# Minibinder edits against an Oxalobacteraceae surface-adhesin protein E-like domain-containing protein

Target sequence: MKKLALTLTLGLACVVANAADWQSVGSSDTSELKLDQASIKESNGIREAWSMWNFKEPRKNDGDPKALATFQSYQDFTQYNCKAKTLRLSKEILFAELDGAGAKVDHSDALKGATFVKPAAGSVAEVMMNFVCNFPLDGKPAPAK

Starting binder: MISEDEFLKKIEKVIREEMKDDKELGLSVEEKIKLIKKFKNSLEFHIFYYYYAPITPEESREQLKKLIKEMKKKEEKQ

Folding the sequences together gives this model.
Amino acid sequence: MKKLALTLTLGLACVVANAADWQSVGSSDTSELKLDQASIKESNGIREAWSMWNFKEPRKNDGDPKALATFQSYQDFTQYNCKAKTLRLSKEILFAELDGAGAKVDHSDALKGATFVKPAAGSVAEVMMNFVCNFPLDGKPAPAK
Amino acid sequence: MISEDEFLKKIEKVIREEMKDDKELGLSVEEKIKLIKKFKNSLEFHIFYYYYAPITPEESREQLKKLIKEMKKKEEKQ
Repeated sequence: MKKLALTLTLGLACVVANAADWQSVGSSDTSELKLDQASIKESNGIREAWSMWNFKEPRKNDGDPKALATFQSYQDFTQYNCKAKTLRLSKEILFAELDGAGAKVDHSDALKGATFVKPAAGSVAEVMMNFVCNFPLDGKPAPAK
Repeated sequence: MISEDEFLKKIEKVIREEMKDDKELGLSVEEKIKLIKKFKNSLEFHIFYYYYAPITPEESREQLKKLIKEMKKKEEKQ
């Protein structure tokens, strides 16, 4: 009994804080898309959130293989104009391992000059945008459904 | 979700049937298809997939041209 109580206490103290809440949005035979629901915030009529792609197999980093030879996940910081139904990728980080683990490289310079774009109807990006834009935020009562 | 391989087949059809006379970048139809297949696992292809799969050809044609241009630049630097 005493050893179990100490183990539980130490395990809780070592757990990473609840800053991220990755939930699956969709998958294919090669990849999975996740959204960090805890990262969703709104400022000046724009919603922002982190998303992450996991790949079953590592992929060659063709753009800068010396900085990172392969990636198996990448995370994007995305801005959503929920009124206009447009989005823009503003940050992008490649990771050597699944779930944003291992060596990383900041790839955000590739996004320089990106504009807000309307995703194609039925696209994965449209599905993600609808989910982010309809997500209940703190300080707003959620309707019972 | 449509697979990346299924989406690639749709892109090949668009290039062959709807961009046959597109002389941008000095590339033939077959050179464009070879280039996309070479970089099908690239980050830029995957971002294009994110925005445009499943594709309607007219809505994505300009973005497909931009994608091919980026891939040509990457190949030239290799």

All structures and binding changes described here are computed predictions, not experimental observations.

## The binder's N-terminus and helix 3

Met1Leu + His46Trp is predicted to bind more loosely than the starting design, which remains the incumbent (the best so far). Binder Met1 lies across target Gly26, Ser27, Ser28, Trp53 and Val124, whereas leucine reaches only Ser27 and Val124. In helix 3, tryptophan keeps histidine's packing against target Trp53 and Phe55 but loses its hydrogen bond to Tyr74. Either loss could matter.

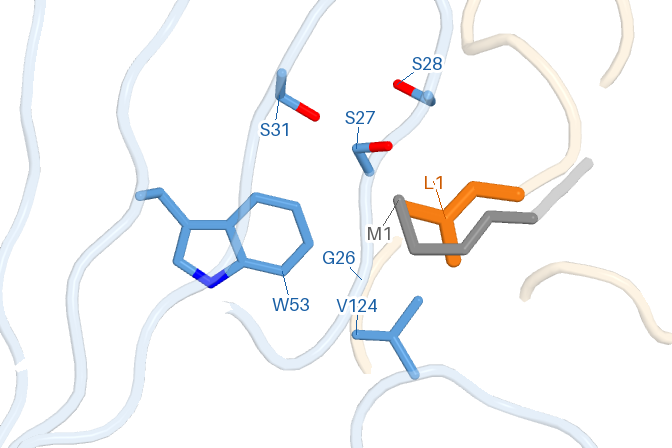
Met1Leu near target Ser27, Trp53 and Val124, with the old side chain gray, the new one orange and target residues blue. Only one of the repeated predictions is pictured each time, with dashes for its possible hydrogen bonds; the text goes by what most predictions agree on, which may be fewer bonds.

The sequence containing Leu43Lys + Ala53Gly + Glu59Met is expected to bind more loosely. Binder Lys43 forms a salt bridge with target Glu92 but gives up leucine's contact with His107, while binder Met59 gains packing on target Ala120. Glycine may make the loop after helix 3 too flexible, though its effect is not isolated.

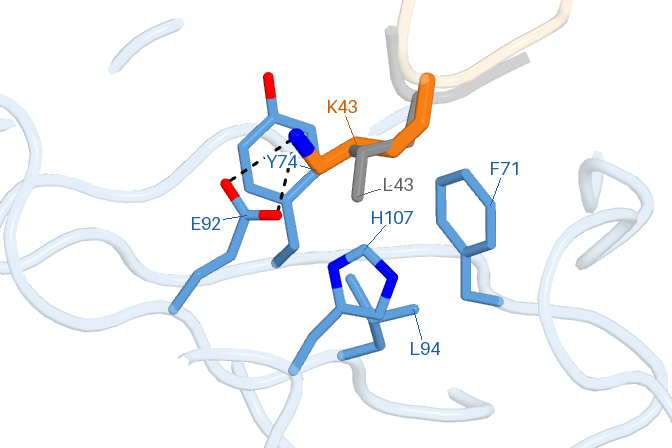
Leu43Lys among target Tyr74, Glu92, Leu94 and His107.

Following Met1Arg + Asn41Tyr + Tyr52Arg, the binder is predicted to hold less tightly. Binder Arg1 retains only target Val124, and binder Tyr41 largely loses asparagine's contact with target Arg59. Binder Arg52 gains packing on target Ala120, apparently too little to compensate.

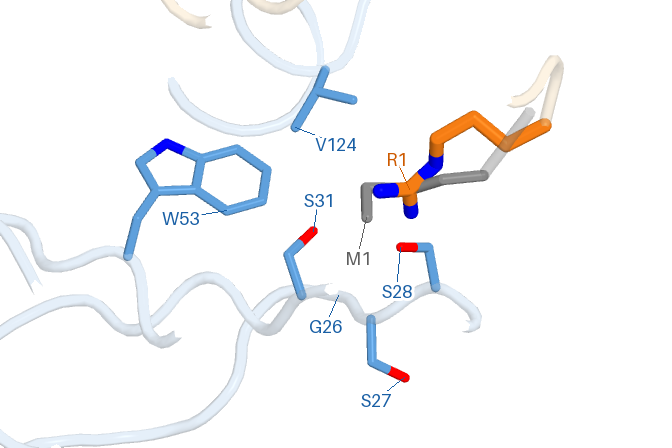
Met1Arg beside target Gly26, Ser27, Trp53 and Val124.

Ile47Leu + Gln63Leu seems favorable to predicted binding, and this design becomes the incumbent. Binder Leu47 only grazes target Leu89, where isoleucine packs, while neighboring binder His46 gains a hydrogen bond to target Trp53. Position 63, in binder helix 4, has no lasting target contact either way. Leucine favors helices, so either edit may steady the fold.

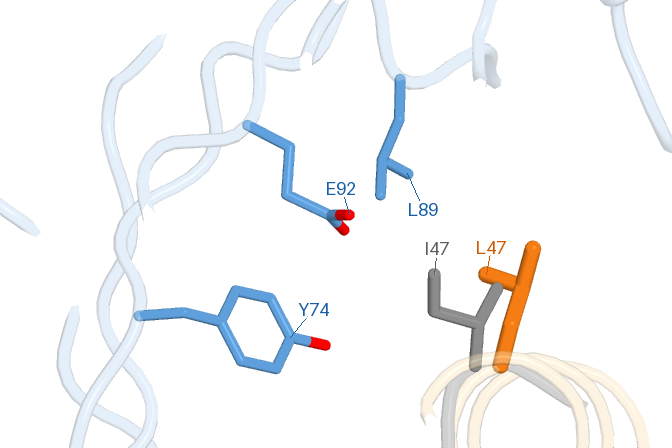
Ile47Leu near target Tyr74, Leu89 and Glu92.

With Met1Tyr + His46Val, computed affinity decreases relative to the incumbent. Binder Tyr1 keeps only target Val124. Binder Val46 still touches target Trp53, but loses Phe55 and Tyr74, and its short, nonpolar side chain cannot replace histidine's hydrogen bonds. Both edits plausibly contribute.

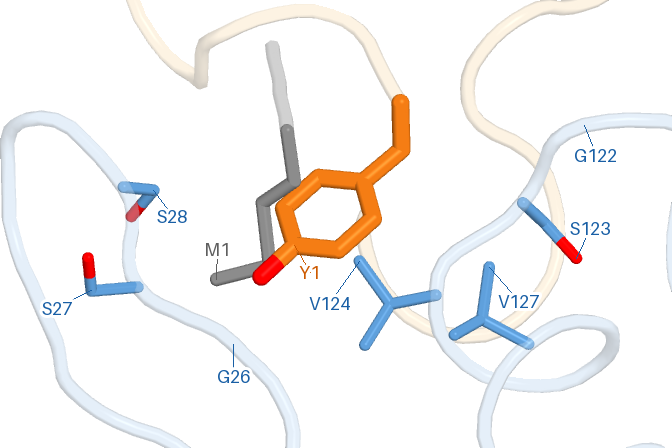
Met1Tyr beside target Gly26, Ser27 and Val124.

## The binder's loops and adjoining helices

Ile2Glu + Lys20Glu + Pro57Lys is a predicted improvement, and all three edits join the incumbent. None of these loop positions holds a steady target contact, although binder Glu2 now brushes target Ser28. The contacts do not explain the gain.

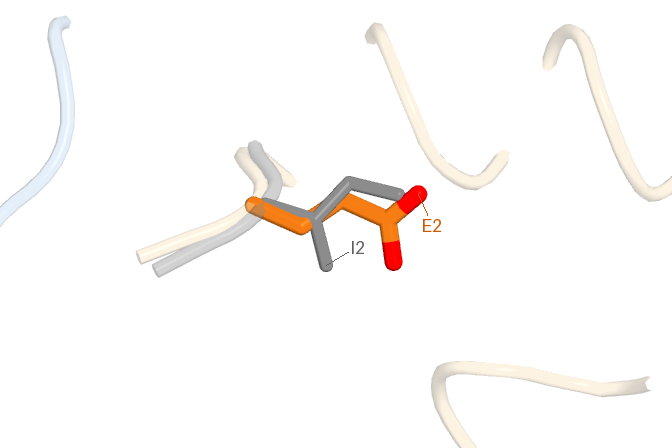
Ile2Glu, with no target residue close enough to draw.

Leu43Pro + Tyr50Lys + Pro54Ile is modelled as far looser than the incumbent, and the binder cannot be placed reliably. In the incumbent, Leu43 rests on target Tyr74, Tyr50 on target Trp53, Val124 and Ala125, and Pro54 on target Gly122. Putting a charge into Tyr50's hydrophobic site is one plausible cause.

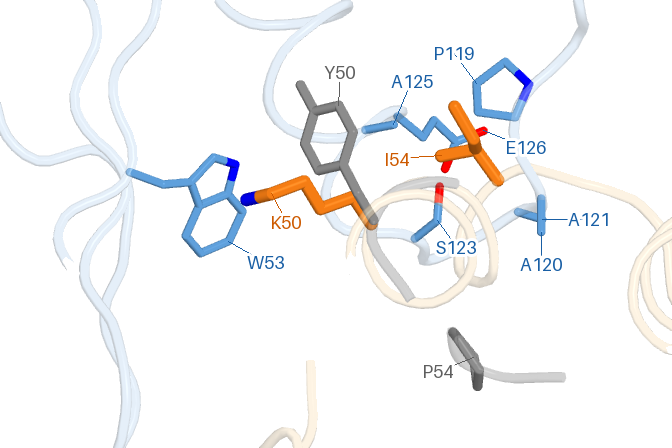
Tyr50Lys + Pro54Ile laid onto the incumbent's pose, near target Trp53, Ser123 and Ala125.

The design carrying Glu4Tyr + Asn41Trp + Lys74Asn is predicted to bind far more loosely, again with no dependable bound arrangement. It removes the salt bridges from binder Glu4 to target Arg59 and from binder Lys74 to target Asp62. It also adds bulk where binder Asn41 meets target Arg59. This target loop may need oppositely charged partners.

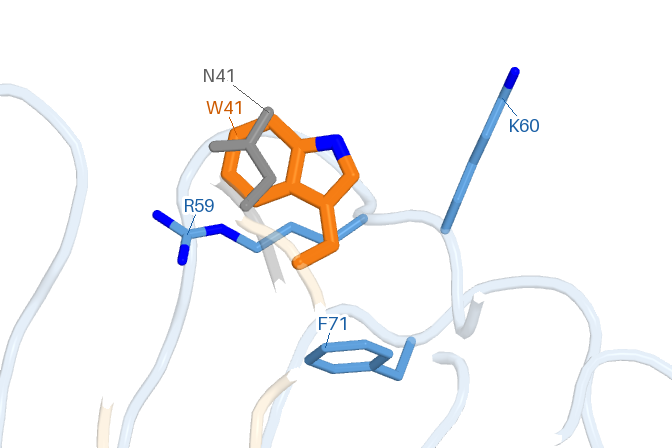
Asn41Trp near target Arg59, Lys60 and Phe71.

After Ile15Val + Phe48Tyr, the binder is expected to bind less tightly. Neither position, in helices 1 and 3 respectively, steadily touches the target before or after, so the effect may pass through the binder's fold. Despite some gains elsewhere, binder His46 loses its hydrogen bond to target Trp53, and binder Lys74 its salt bridge to target Asp62.

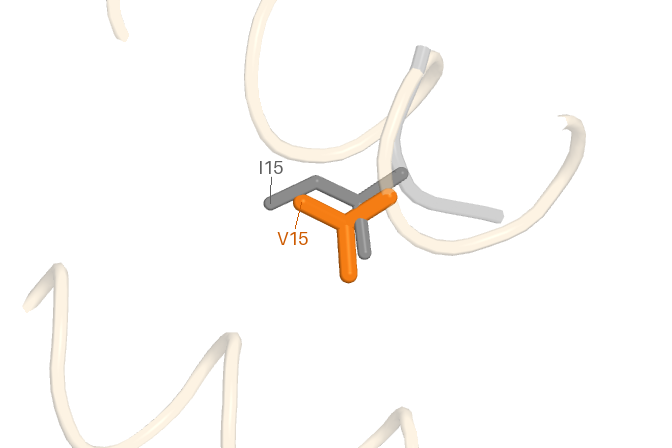
Ile15Val, with no target residue within drawing distance.

Placed in the incumbent, Leu43Met + Pro54Val appears strongly unfavorable to modelled binding. Binder Met43 extends beyond target Tyr74 to Phe71, Leu94 and His107, but binder Val54 loses proline's contact with target Gly122. Proline's rigid ring may shape the loop after helix 3, though either edit could be responsible.

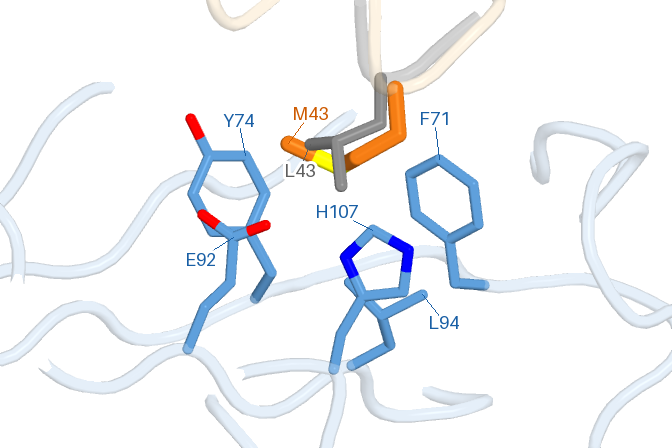
Leu43Met among target Phe71, Tyr74, Leu94 and His107.

## The surface around target Trp53 and Val124

Predicted affinity falls following Met1Ile + Leu47Ala. Binder Ile1 keeps target Gly26, Ser27 and Trp53 but misses Val124. Binder Ala47 loses the packing on target Tyr74 that leucine provides in the current incumbent. Both replacements are shorter, suggesting that reach matters.

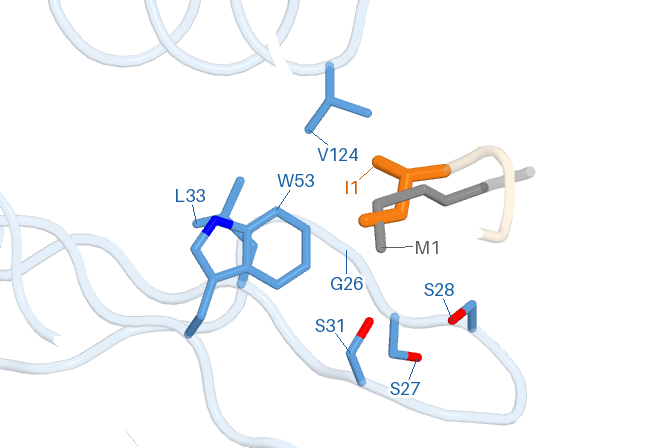
Met1Ile beside target Gly26, Ser27, Trp53 and Val124.

Tyr50Gln + Lys77Glu is predicted to be a large setback. Binder Gln50 hydrogen-bonds to target Trp53 and Tyr74 but loses tyrosine's packing on Val124 and Ala125. Binder position 77, in helix 4, stays off the interface. New polar bonds seem a poor exchange for the aromatic ring.

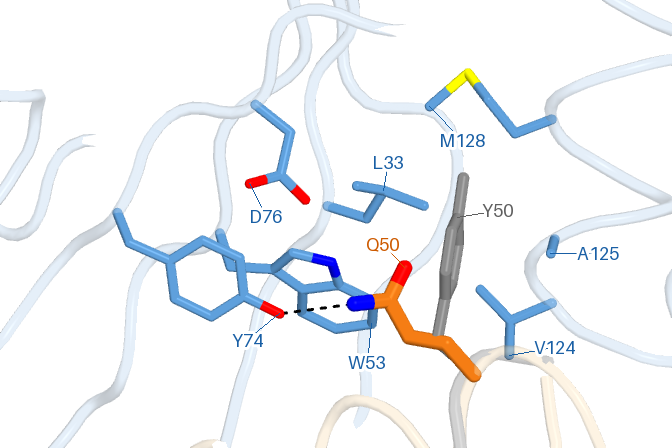
Tyr50Gln among target Trp53, Tyr74, Val124 and Ala125.

His46Met + Tyr52Met + Lys57Met is computed to be much looser than the incumbent. Binder Met46 packs against target Trp53, Phe55 and Tyr74 but lacks histidine's hydrogen bond to Trp53. Binder Met52 settles on target Ala120, while position 57 still makes no steady contact. The missing hydrogen bond may matter, as may the loss of binder Lys74's salt bridge to target Asp62.

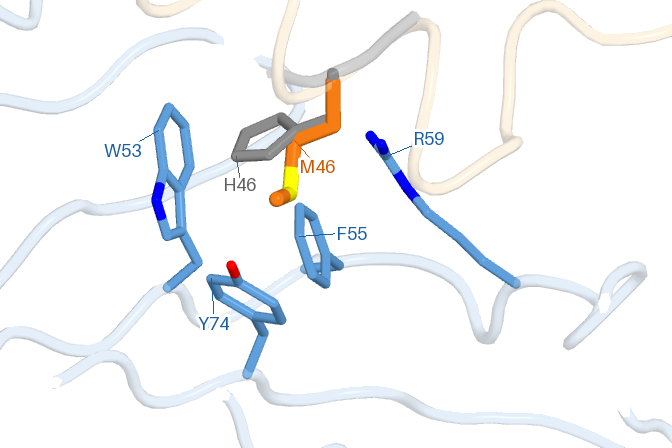
His46Met among target Trp53, Phe55, Arg59 and Tyr74.

The sequence with Met1Phe + Glu4Gln + Leu43Ala is predicted to bind more loosely. Binder Phe1 spreads onto target Val25, Leu33 and Val127 but leaves Trp53. Binder Gln4 trades the salt bridge with target Arg59 for a hydrogen bond to Ser31, and binder Ala43 loses target Tyr74. Binder Asp5 takes over the bridge, but binder Glu6 and Lys40 approach like charges on target Asp29 and Arg59, possibly adding repulsion.

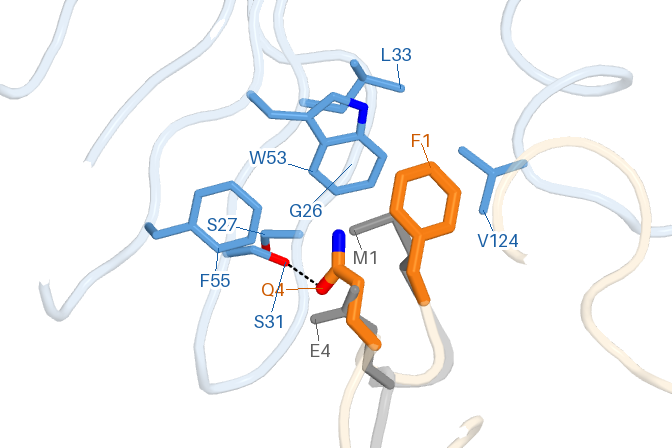
Met1Phe + Glu4Gln near target Ser31, Leu33, Trp53 and Phe55.

Following Ser42Lys + Tyr50Val + Lys74Arg, the binder is expected to hold far less tightly. Binder Lys42 gains a salt bridge with target Asp62 as position 74 loses its own. Binder Val50 touches the same target residues as tyrosine, so the contacts alone do not explain the large drop. Valine may fill that site less completely.

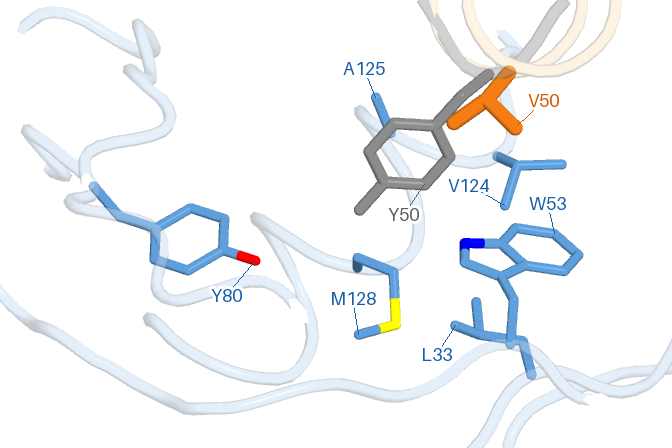
Tyr50Val among target Trp53, Val124, Ala125 and Met128.

Leu43Pro + Tyr50Gln + Tyr52His looks highly unfavorable to predicted binding. Binder Pro43 meets target Leu94 and His107 instead of Tyr74, and binder Gln50 again exchanges packing on target Val124 and Ala125 for hydrogen bonds. Binder His52, like tyrosine, only skims the target. The hydrogen bond from binder His46 to target Trp53 and the salt bridge to target Asp62 also disappear, leaving several possible causes.

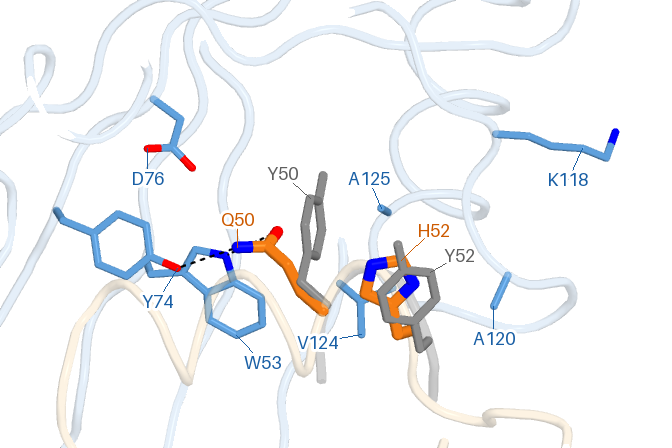
Tyr50Gln + Tyr52His near target Trp53, Tyr74, Ala120 and Val124.

## The whole interface

The best design carries Ile47Leu + Gln63Leu and Ile2Glu + Lys20Glu + Pro57Lys. It is predicted to bind far better than the start, with a confidently modelled interface.

Final binder: MESEDEFLKKIEKVIREEMEDDKELGLSVEEKIKLIKKFKNSLEFHLFYYYYAPITKEESRELLKKLIKEMKKKEEKQ

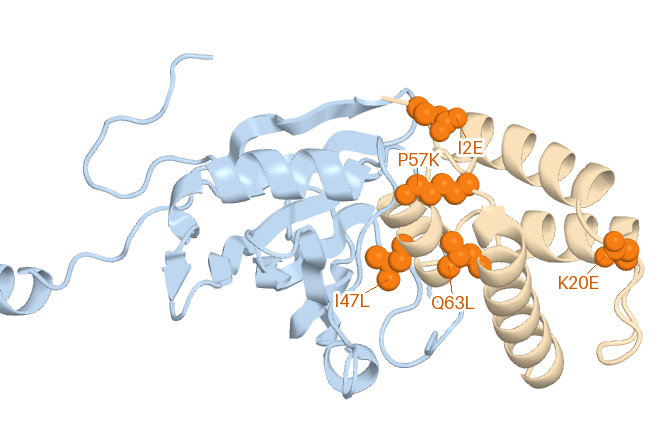
The final complex, with the target pale blue, the binder pale orange and side chains changed from the start as orange spheres.

The predictions favor a binder that surrounds target Trp53 with a long, flexible Met1, a hydrogen-bonding His46 and an aromatic Tyr50. Leucines at binder positions 43 and 47 cover target Tyr74. Binder Tyr51 packs against target Leu87 and Val117 and, with binder Ala53 and Pro54, holds the target loop from Ala120 to Ser123. An acidic Glu4 and a basic Lys74 on the binder pair with target Arg59 and Asp62.

The predictions disfavor replacing binder Met1, Leu43 or His46, or disturbing those salt bridges, and every design that replaces Tyr50 or Pro54 fares far worse. Because edits always come in combination, these preferences are inferences. Extra contacts alone do not ensure a gain: the favored designs keep the anchoring side chains and otherwise make conservative edits or edits outside the main interface.